# Antibody variants against the phage tail tube protein GTA-gp10

The target is the phage tail tube protein GTA-gp10 from Comamonadaceae.

Target sequence: MDHKNKNDDFEITPKLVFDLNLALYLDLVAALEGAGAITYRQMAARVLNISMDARADGEAGLSTVLEGVAKGFAGQSDGLSIELLKAARGLREDEAMGDIPMRPDLG

Starting antibody Fv, numbered sequentially along each chain: VH: EVQLVQSGAEVKKPGASVKVSCKASGYNFDLTIYHWVRQAPGQGLEWIGGIIPINGYTVYRRKFQGRVTMTADTSTSTVYMELSSLRSEDTAVYYCARDENGGILDVWGQGTLVTVSS VL: DVQVTQSPSSLSASVGDRVTITCRSSQSLQDIFGTNYLSWYLHKPGKAPQLLIYEASTRASGVPDRFSGSGSGTDFTLTISSLQPEDFATYYCMQGYSAPATFGQGTKVEIK

Here is the predicted structure of the unmutated complex.
């Protein structure tokens, strides 16, 4: 008979929002790559162009994040969000809630 | 170990062009950003522009727009900077530098002296 | 363009002295994540510049502990805690926040 509202345990943080958007973006890119529409190296090149333009526009934080994403597409171990790329692929493959692979085999 | 090795010194007349090369050793050449920086006698360091070798994308400092062309050859791991319509004010040591992350120039070439004199 | 201004333009010091160089930016170099896009370079005549400090306070690999960086936003400091004979050089700060990247005018450190 107790009223249970546990809102205190759930927080929408800037990190959660960033990770969610990146995971959704990476899943879309993975779908395009799987369909043969692009390669990951092509995406790395495109993202690097955006990073240089962001720097030119005085958006250093965005530029740095984009450089990390490009390294991730290139499969570099210091690339931003290798773990998020793995998680996004795992979430899509499982479709059920709860089982997110933490380390997809990238090679 | 990453190293940047530049071409030798050049002497040019006003109105000519010069092309300086910078050969990278190591890996990840085509997905790394390479910058060119110069230092005129008695002056500080001045950024000229940058290039991404994989697709040749460039950003130039406005004052050099129209006179500078940066290119890359991924088969030889070499970036180039060509500066045209040379003036005496272009006399400087020209450096290439690697930017692997966040605008940080962590590896520099040894420099190339370009002298522009009549 | 973002301007960075160093102080002093030159200084003389003895081996073992503590040396402080300042760099002031015309606008904040801090992004929304708290990262400061300010780096410090050492340059000796006839040699390539050498990265000392990046992101205001992080020492580059192989740089001795006597070099430290501090500051945020618009005001930054390079400190050499105990000057050595090999530290005779010109020091530059550089902002990497916005293209074009810009350097301070340099600080020449002369050892007596």
């Amino acid at each position: 008979m107790d009223h249970k509202n546990k809102n205190d345990d759930f927080e929408i943080t800037p990190k959660l929002v960033f990770d969610l958007n990146l995971a959704l973006y990476l899943d879309l890119v993975a779908a395009l790559e799987g369909a043969g529409a692009i390669t990951y190296r092509q995406m790395a090149a495109r993202v690097l162009n955006i990073s240089m333009d962001a720097r030119a526009d005085g958006e250093a934080g965005l530029s740095t994040v984009l450089e990390g994403v490009a390294k991730g597409f290139a499969g570099q171990s210091d690339g931003l969000s290798i773990e998020l790329l793995k998680a996004a692929r795992g979430l899509r493959e499982d479709e059920a809630m709860g089982d997110i692979p933490m380390r997809p085999d990238l090679g | 170990e990453v190293q940047l090795v530049q071409s030798g010194a050049e002497v040019k007349k006003p109105g000519a062009s010069v092309k300086v090369s910078c050969k990278a050793s190591g890996y990840n050449f085509d997905l790394t950003i390479y910058h060119w920086v110069r230092q005129a006698p008695g002056q500080g360091l001045e950024w000229i522009g940058g290039i991404i070798p994989i697709n040749g994308y460039t950003v130039y400092r406005r004052k050099f727009q129209g006179r500078v062309t940066m290119t890359a050859d991924t088969s030889t791991s070499t970036v180039y900077m060509e500066l045209s319509s040379l003036r005496s004010e272009d006399t400087a040591v020209y450096y290439c530098a690697r930017d692997e992350n966040g605008g940080i120039l962590d590896v520099w070439g040894q420099g190339t002296l370009v002298t522009v004199s009549s | 363009d973002v301007q960075v201004t160093q102080s002093p333009s030159s200084l003389s010091a003895s081996v073992g002295d503590r040396v402080t160089i300042t760099c002031r930016s015309s606008q904040s170099l801090q992004d929304i994540f708290g990262t400061n896009y300010l780096s410090w370079y050492l340059h000796k005549p006839g040699k390539a510049p050498q990265l000392l400090i990046y992101e205001a306070s992080t020492r580059a690999s192989g740089v001795p502990d006597r070099f430290s960086g501090s500051g945020s936003g618009t005001d930054f400091t390079l400190t050499i805690s105990s000057l050595q004979p090999e530290d005779f050089a010109t020091y530059y700060c550089m902002q990497g926040y916005s293209a074009p990247a810009t350097f301070g005018q340099g600080t020449k450190v002369e050892i007596k």

All structures and outcomes here are computed predictions, and none has been tested by experiment.

## Design 1

What does heavy Tyr57Arg + heavy Gly103Pro do to the starting design?

It is predicted to weaken binding, so the start remains the running best. Heavy Tyr57, in CDR-H2, lies against target Asn49, Met52 and Asp53 and hydrogen-bonds to the aspartate, while heavy Gly103 only grazes the target. The variant cannot be placed reliably, which leaves the cause open.

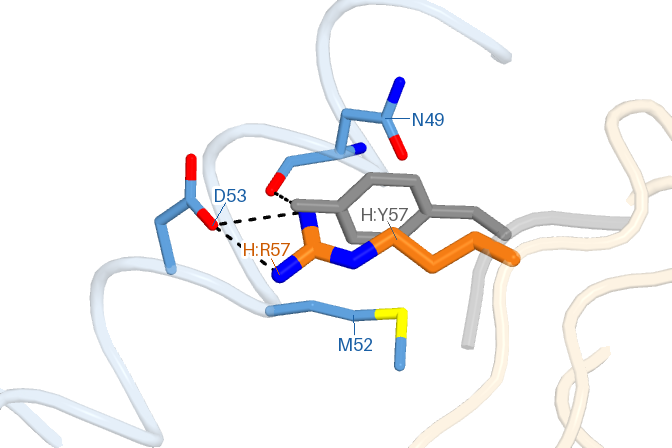
Heavy Tyr57Arg, with the old side chain in gray, the new one in orange, and target Asn49, Met52 and Asp53 in blue. Throughout, dashed lines are the polar contacts of just the one model drawn; the text follows the consensus of the predictions, so the two can differ.

## Design 2

How does heavy Ile52Phe + light Tyr37Ser fare?

This design is predicted to bind far worse than the start. Heavy Ile52 rests on target Leu48 and Met52, and light Tyr37, in CDR-L1, hydrogen-bonds to target Thr64 and the Ala60 backbone. No dependable pose emerges, but phenylalanine may crowd its site, and serine is probably too short to replace tyrosine.

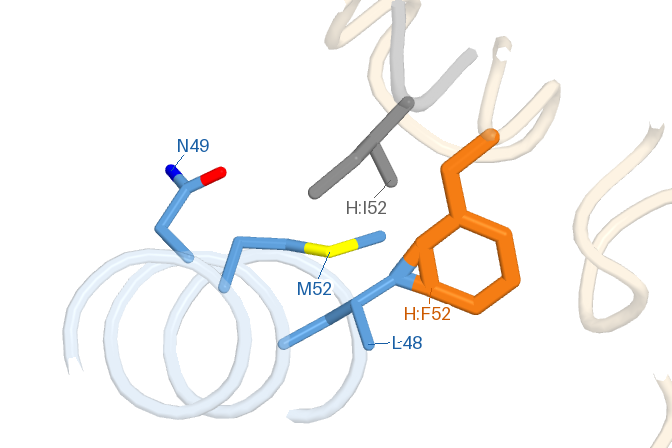
Heavy Ile52Phe beside target Leu48, Asn49 and Met52.

## Design 3

What follows from heavy Tyr57Glu + light Gly96Leu?

Predicted binding weakens. Glutamate would put a negative charge beside target Asp53, and leucine adds bulk where the light Gly96 backbone hydrogen-bonds to target Arg55. Repulsion and crowding are both plausible, though the new pose is uncertain.

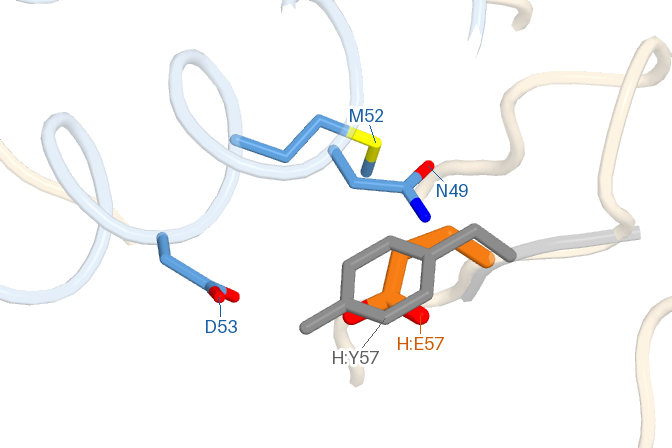
Heavy Tyr57Glu laid onto the earlier design's pose, near target Asn49, Met52 and Asp53.

## Design 4

What happens with heavy Thr58Tyr + light Tyr37Leu?

The pair is predicted to weaken binding greatly. Heavy Thr58 only brushes target Met52, whereas leucine at light 37 lacks the hydroxyl that bonded to target Ala60 and Thr64. That loss is a likely cause, but there is no reliable structure to confirm it.

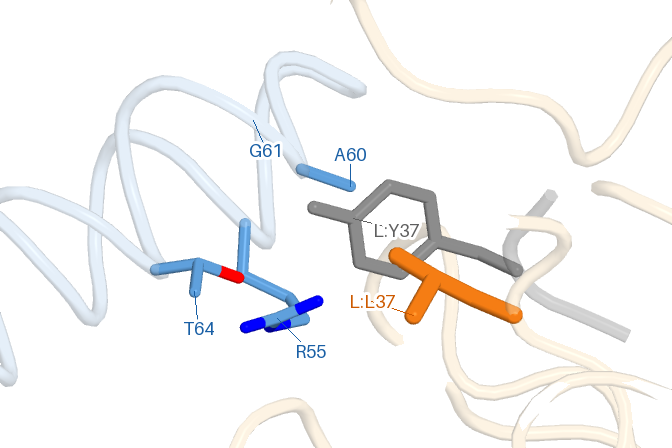
Light Tyr37Leu with target Arg55, Ala60, Gly61 and Thr64.

## Design 5

How does light Asp31Asn + light Gly96Tyr compare with the running best?

It is predicted to bind much worse. Light Asp31, which sits against target Gly61, loses its charge, and a large ring replaces the CDR-L3 glycine next to target Arg55. Light 96 may have little room for a side chain, although the variant's contacts are unresolved.

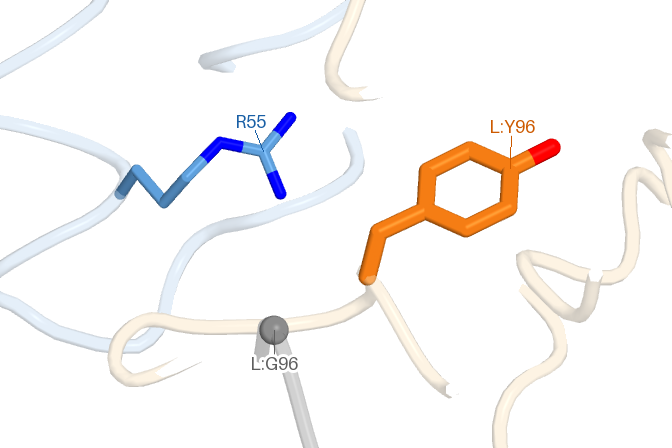
Light Gly96Tyr next to target Arg55.

## Design 6

What comes of heavy Ile52Leu + light Ser98Thr?

These edits are predicted to strengthen binding, and both enter the running best. Leucine keeps the hydrophobic contacts with target Leu48 and Met52. In CDR-L3, where serine hardly reached the target, threonine hydrogen-bonds to the backbone of target Arg55 and Gly58. Its branched side chain may hold the hydroxyl in place, though neither edit is tested alone.

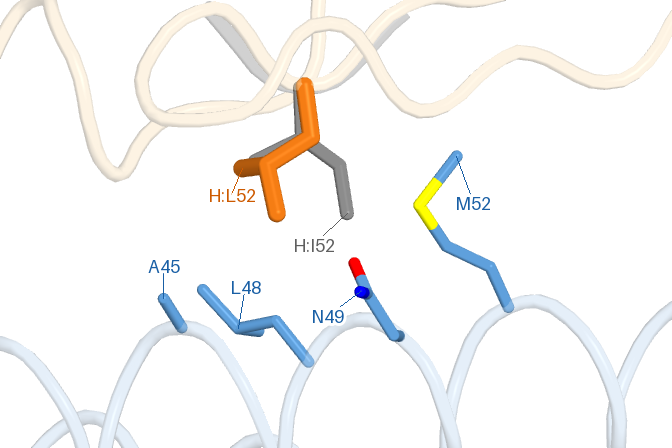
Heavy Ile52Leu among target Ala45, Leu48, Asn49 and Met52.

## Design 7

What is the effect of heavy Asp30Tyr + light Tyr37Trp?

Binding is predicted to be far weaker than in design 6. Heavy 30, in CDR-H1, gives up the charge behind its salt bridge to target Arg41. Light 37 trades the hydroxyl that bonded to target Ala60 and Thor64 for a larger ring. With no trustworthy pose, either could be responsible.

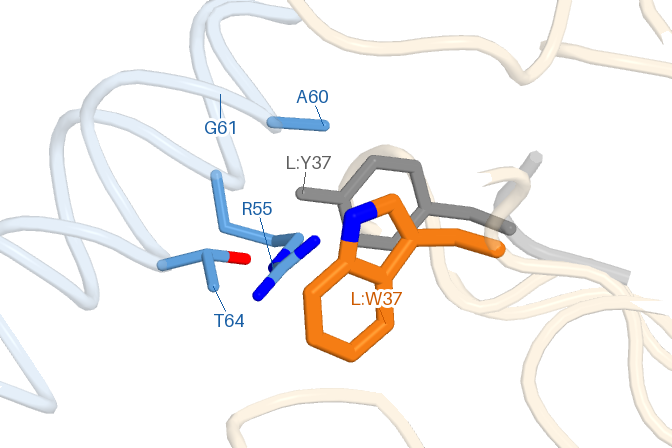
Light Tyr37Trp overlaid on the earlier design's pose, with target Arg55, Ala60, Gly61 and Thr64.

## Design 8

Where does heavy Leu52Glu + light Phe33Glu lead?

The variant is predicted to bind far worse. Heavy Leu52 had covered target Leu48 and Met52, and light Phe33 had covered target Gly61 and Val65. The new arrangement is uncertain, but burying carboxylates against these nonpolar patches is probably costly.

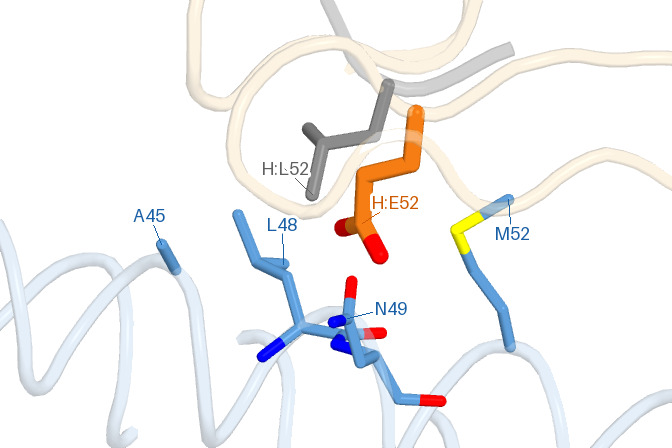
Heavy Leu52Glu placed on the earlier design's pose, near target Leu48 and Met52.

## Design 9

What does heavy Phe29Asp + heavy Tyr57Arg change?

It is predicted to weaken binding, so design 6 stays the running best. Heavy 29, previously without a steady contact, hydrogen-bonds to target Gln76. Heavy Arg57 forms a salt bridge with target Asp53, bonds to the Asn49 backbone and still touches Met52. Elsewhere, packing shifts and light Thr98 loses its bond to target Gly58. These mixed changes do not clearly explain the result.

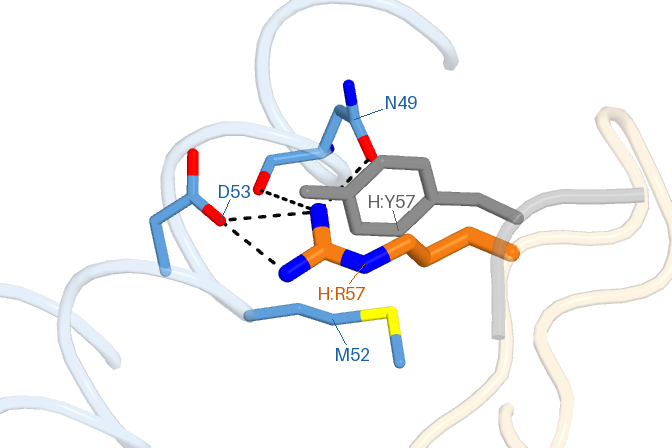
Heavy Tyr57Arg facing target Asn49, Met52 and Asp53.

## Design 10

How does heavy Tyr27Pro + heavy Gly102His turn out?

This design is predicted to bind better and becomes the running best. Heavy 27 has no lasting target contact before or after. In CDR-H3, heavy His102 keeps the backbone hydrogen bond to target Glu67, adds one to Arg55 and settles against Thr64, while heavy Asn101 gains a bond to target Lys71. Histidine may fill space that glycine left empty, and proline could contribute indirectly.

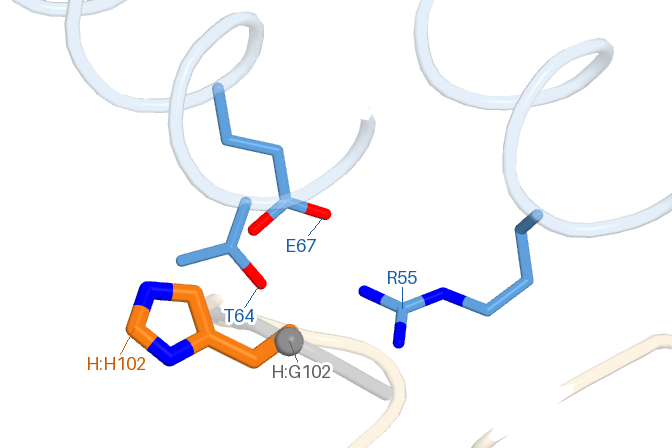
Heavy Gly102His with target Arg55, Thr64 and Glu67.

## Design 11

What about heavy Leu52Val + light Tyr37Phe?

Together they are predicted to weaken binding sharply relative to design 10. Valine still reaches target Leu48 and Met52. Phenylalanine stays against target Ala60 but cannot hydrogen-bond to its backbone or to Thr64, and heavy His102 loses its bond to target Arg55. This points to the tyrosine hydroxyl, although the smaller valine may share the blame.

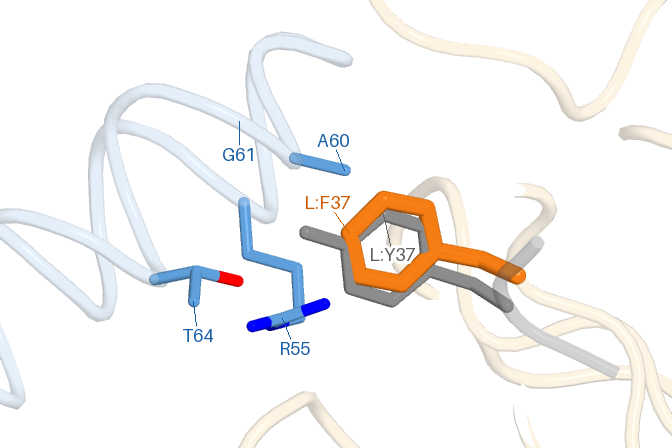
Light Tyr37Phe beside target Arg55, Ala60, Gly61 and Thr64.

## Design 12

What results from heavy Asn101Gly + light Ala99Tyr?

The variant is predicted to bind better, and both edits carry forward. Light Ala99 had touched target Ala56 and made a backbone hydrogen bond with Arg55; tyrosine instead spreads across target Met52, Arg55 and Ala56. That broader packing may outweigh the losses: heavy 101 no longer bonds to target Lys71, nor heavy His102 to target Arg55, and heavy Leu52 leaves target Met52. Glycine might also relax its loop.

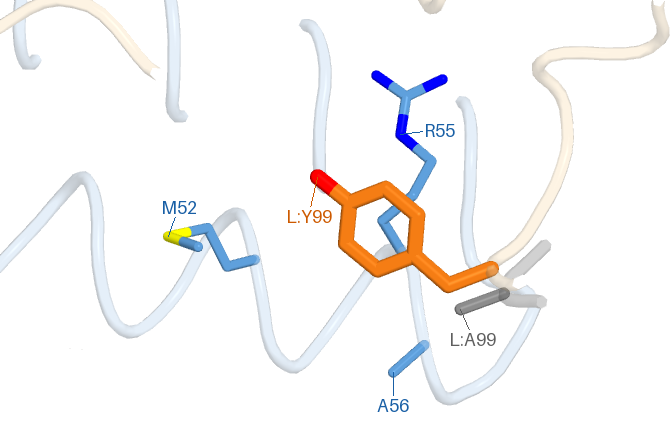
Light Ala99Tyr with target Met52, Arg55 and Ala56.

## Design 13

How does light Phe33His + light Tyr37Trp compare with design 12?

It is predicted to bind worse. The more polar histidine loses phenylalanine's hold on target Gly61 and Val65. Tryptophan merely skims target Thor64, without tyrosine's hydrogen bonds, so CDR-L1 appears to loosen at both positions.

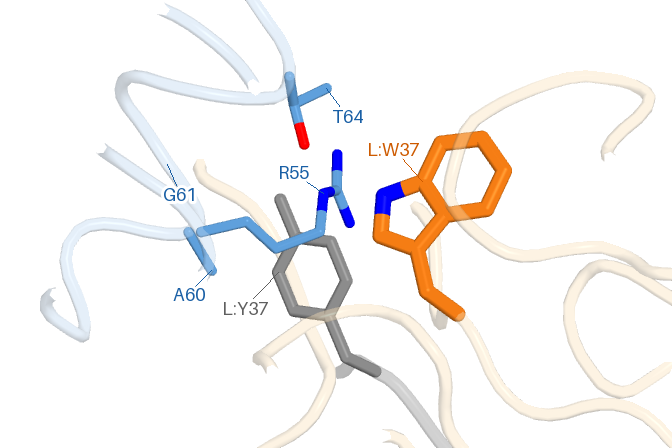
Light Tyr37Trp near target Arg55, Ala60, Gly61 and Thr64.

## Design 14

What does heavy Ile54Arg + heavy Tyr57Ile bring?

The pair is predicted to weaken binding. Heavy Arg54 keeps the contact with target Ala45 but brings a positive charge close to target Arg41, probably a repulsive pairing. Heavy Ile57 still meets target Asn49 and Met52 but has no polar group for Asp53. Hydrogen bonds from heavy Asn55 to target Asn49 and from light Thr98 to target Gly58 also disappear.

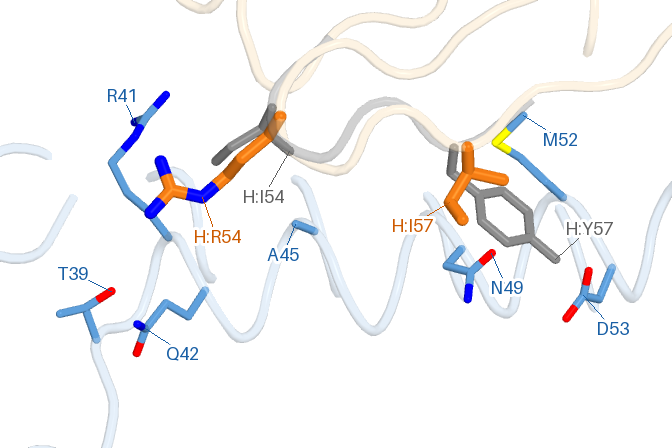
Heavy Ile54Arg + heavy Tyr57Ile along target Arg41, Ala45, Asn49, Met52 and Asp53.

## Design 15

What happens with heavy Tyr57Arg + heavy His102Ser?

Predicted binding is essentially unchanged, and design 12 remains the running best. Arginine again replaces tyrosine's hydrogen bond to target Asp53 with a salt bridge. Serine exchanges histidine's packing for hydrogen bonds to target Thor64 and Glu67, and keeps the backbone bond. The edits may each be neutral or may offset one another.

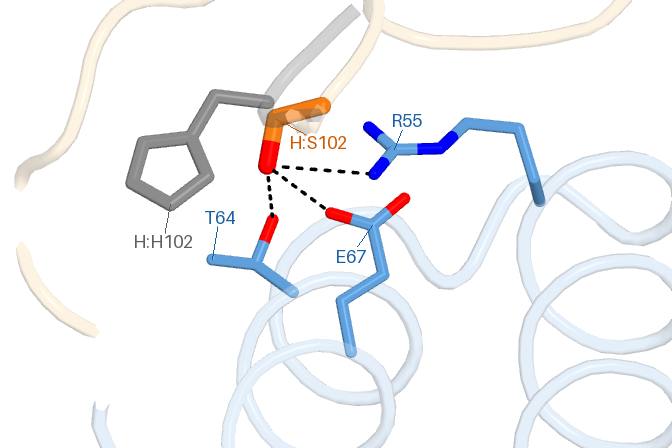
Heavy His102Ser beside target Arg55, Thr64 and Glu67.

## Design 16

How does heavy Asn55Ser + light Asp31Ala fare?

This design is predicted to bind worse. Serine preserves the hydrogen bond to target Asn49, but alanine makes only glancing contact with target Ala60 and Gly61, where aspartate sat against the glycine. The shorter side chains may fit less closely.

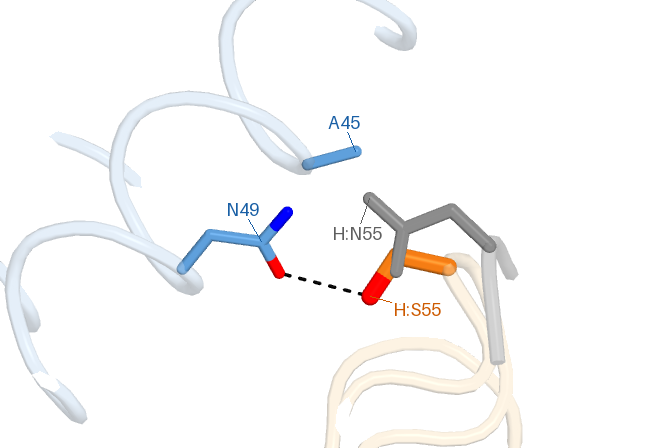
Heavy Asn55Ser near target Ala45 and Asn49.

## Design 17

What is the effect of heavy Leu52Phe + light Asp31Glu?

The edits are predicted to weaken binding greatly. Both larger residues touch more of the target: phenylalanine adds Ala45 and Met52 to Leu48, and glutamate adds Ala60 to Gly61. Yet heavy Tyr57 stops packing against target Asp53, and light Thr98 loses its bond to target Gly58. The extra bulk may push neighbouring contacts out of position.

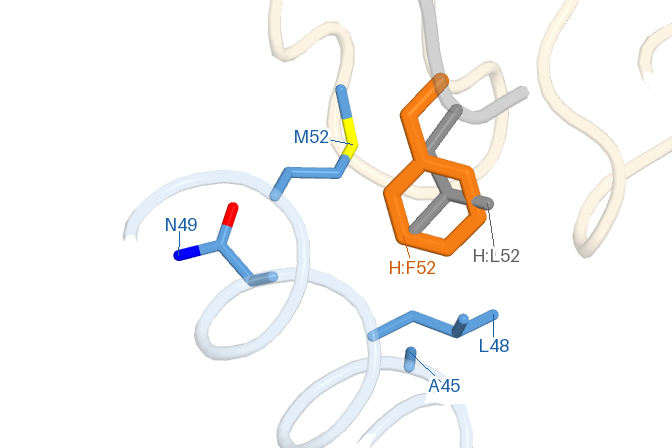
Heavy Leu52Phe among target Ala45, Leu48, Asn49 and Met52.

## Which design comes out best overall?

Design 12 does, and it is predicted to bind far better than the start, with a confidently modelled interface. It carries heavy Tyr27Pro + heavy Ile52Leu + heavy Asn101Gly + heavy Gly102His + light Ser98Thr + light Ala99Tyr.

Final sequence: VH: EVQLVQSGAEVKKPGASVKVSCKASGPNFDLTIYHWVRQAPGQGLEWIGGILPINGYTVYRRKFQGRVTMTADTSTSTVYMELSSLRSEDTAVYYCARDEGHGILDVWGQGTLVTVSS VL: DVQVTQSPSSLSASVGDRVTITCRSSQSLQDIFGTNYLSWYLHKPGKAPQLLIYEASTRASGVPDRFSGSGSGTDFTLTISSLQPEDFATYYCMQGYTYPATFGQGTKVEIK

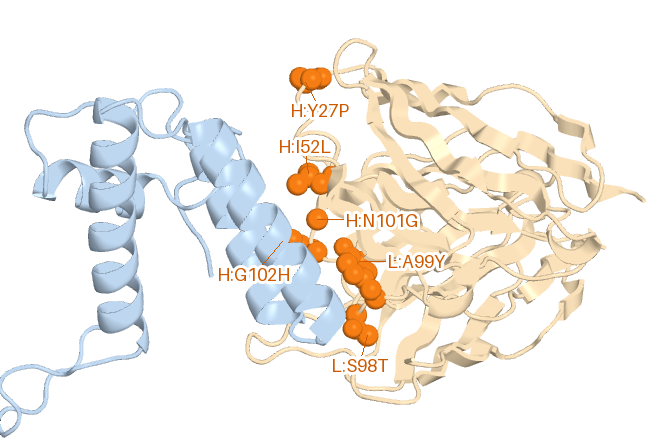
The whole final complex, with the target in pale blue, the binder in pale orange and the side chains that differ from the start as orange spheres.

## What does this target want from a binder?

Because the edits come in pairs, preferences at single positions are inferences. Along the target helix from Arg41 to Ala56, the predictions favor nonpolar cover for Ala45, Leu48 and Met52, supplied by aliphatic heavy Leu31, Ile33, Leu52, Ile54 and Val59 and by the ring of light Tyr99. Polar partners border this patch: heavy Asp30 for target Arg41, heavy Asn55 for target Asn49, and heavy Tyr57 for target Asp53.

Further along the target, they favor tyrosine at light 37, whose hydroxyl reaches target Ala60 and Thor64; every design that replaces it is predicted to bind worse, usually far worse. They also favor light Asp31 and Phe33 over target Gly61, light Thr98 bonding to the target backbone, and histidine, or possibly serine, at heavy 102 against target Thor64.

The predictions argue against charge on the nonpolar patches, like charges beside target Arg41 or Asp53, an aromatic ring at heavy 52, and bulk at light Gly96.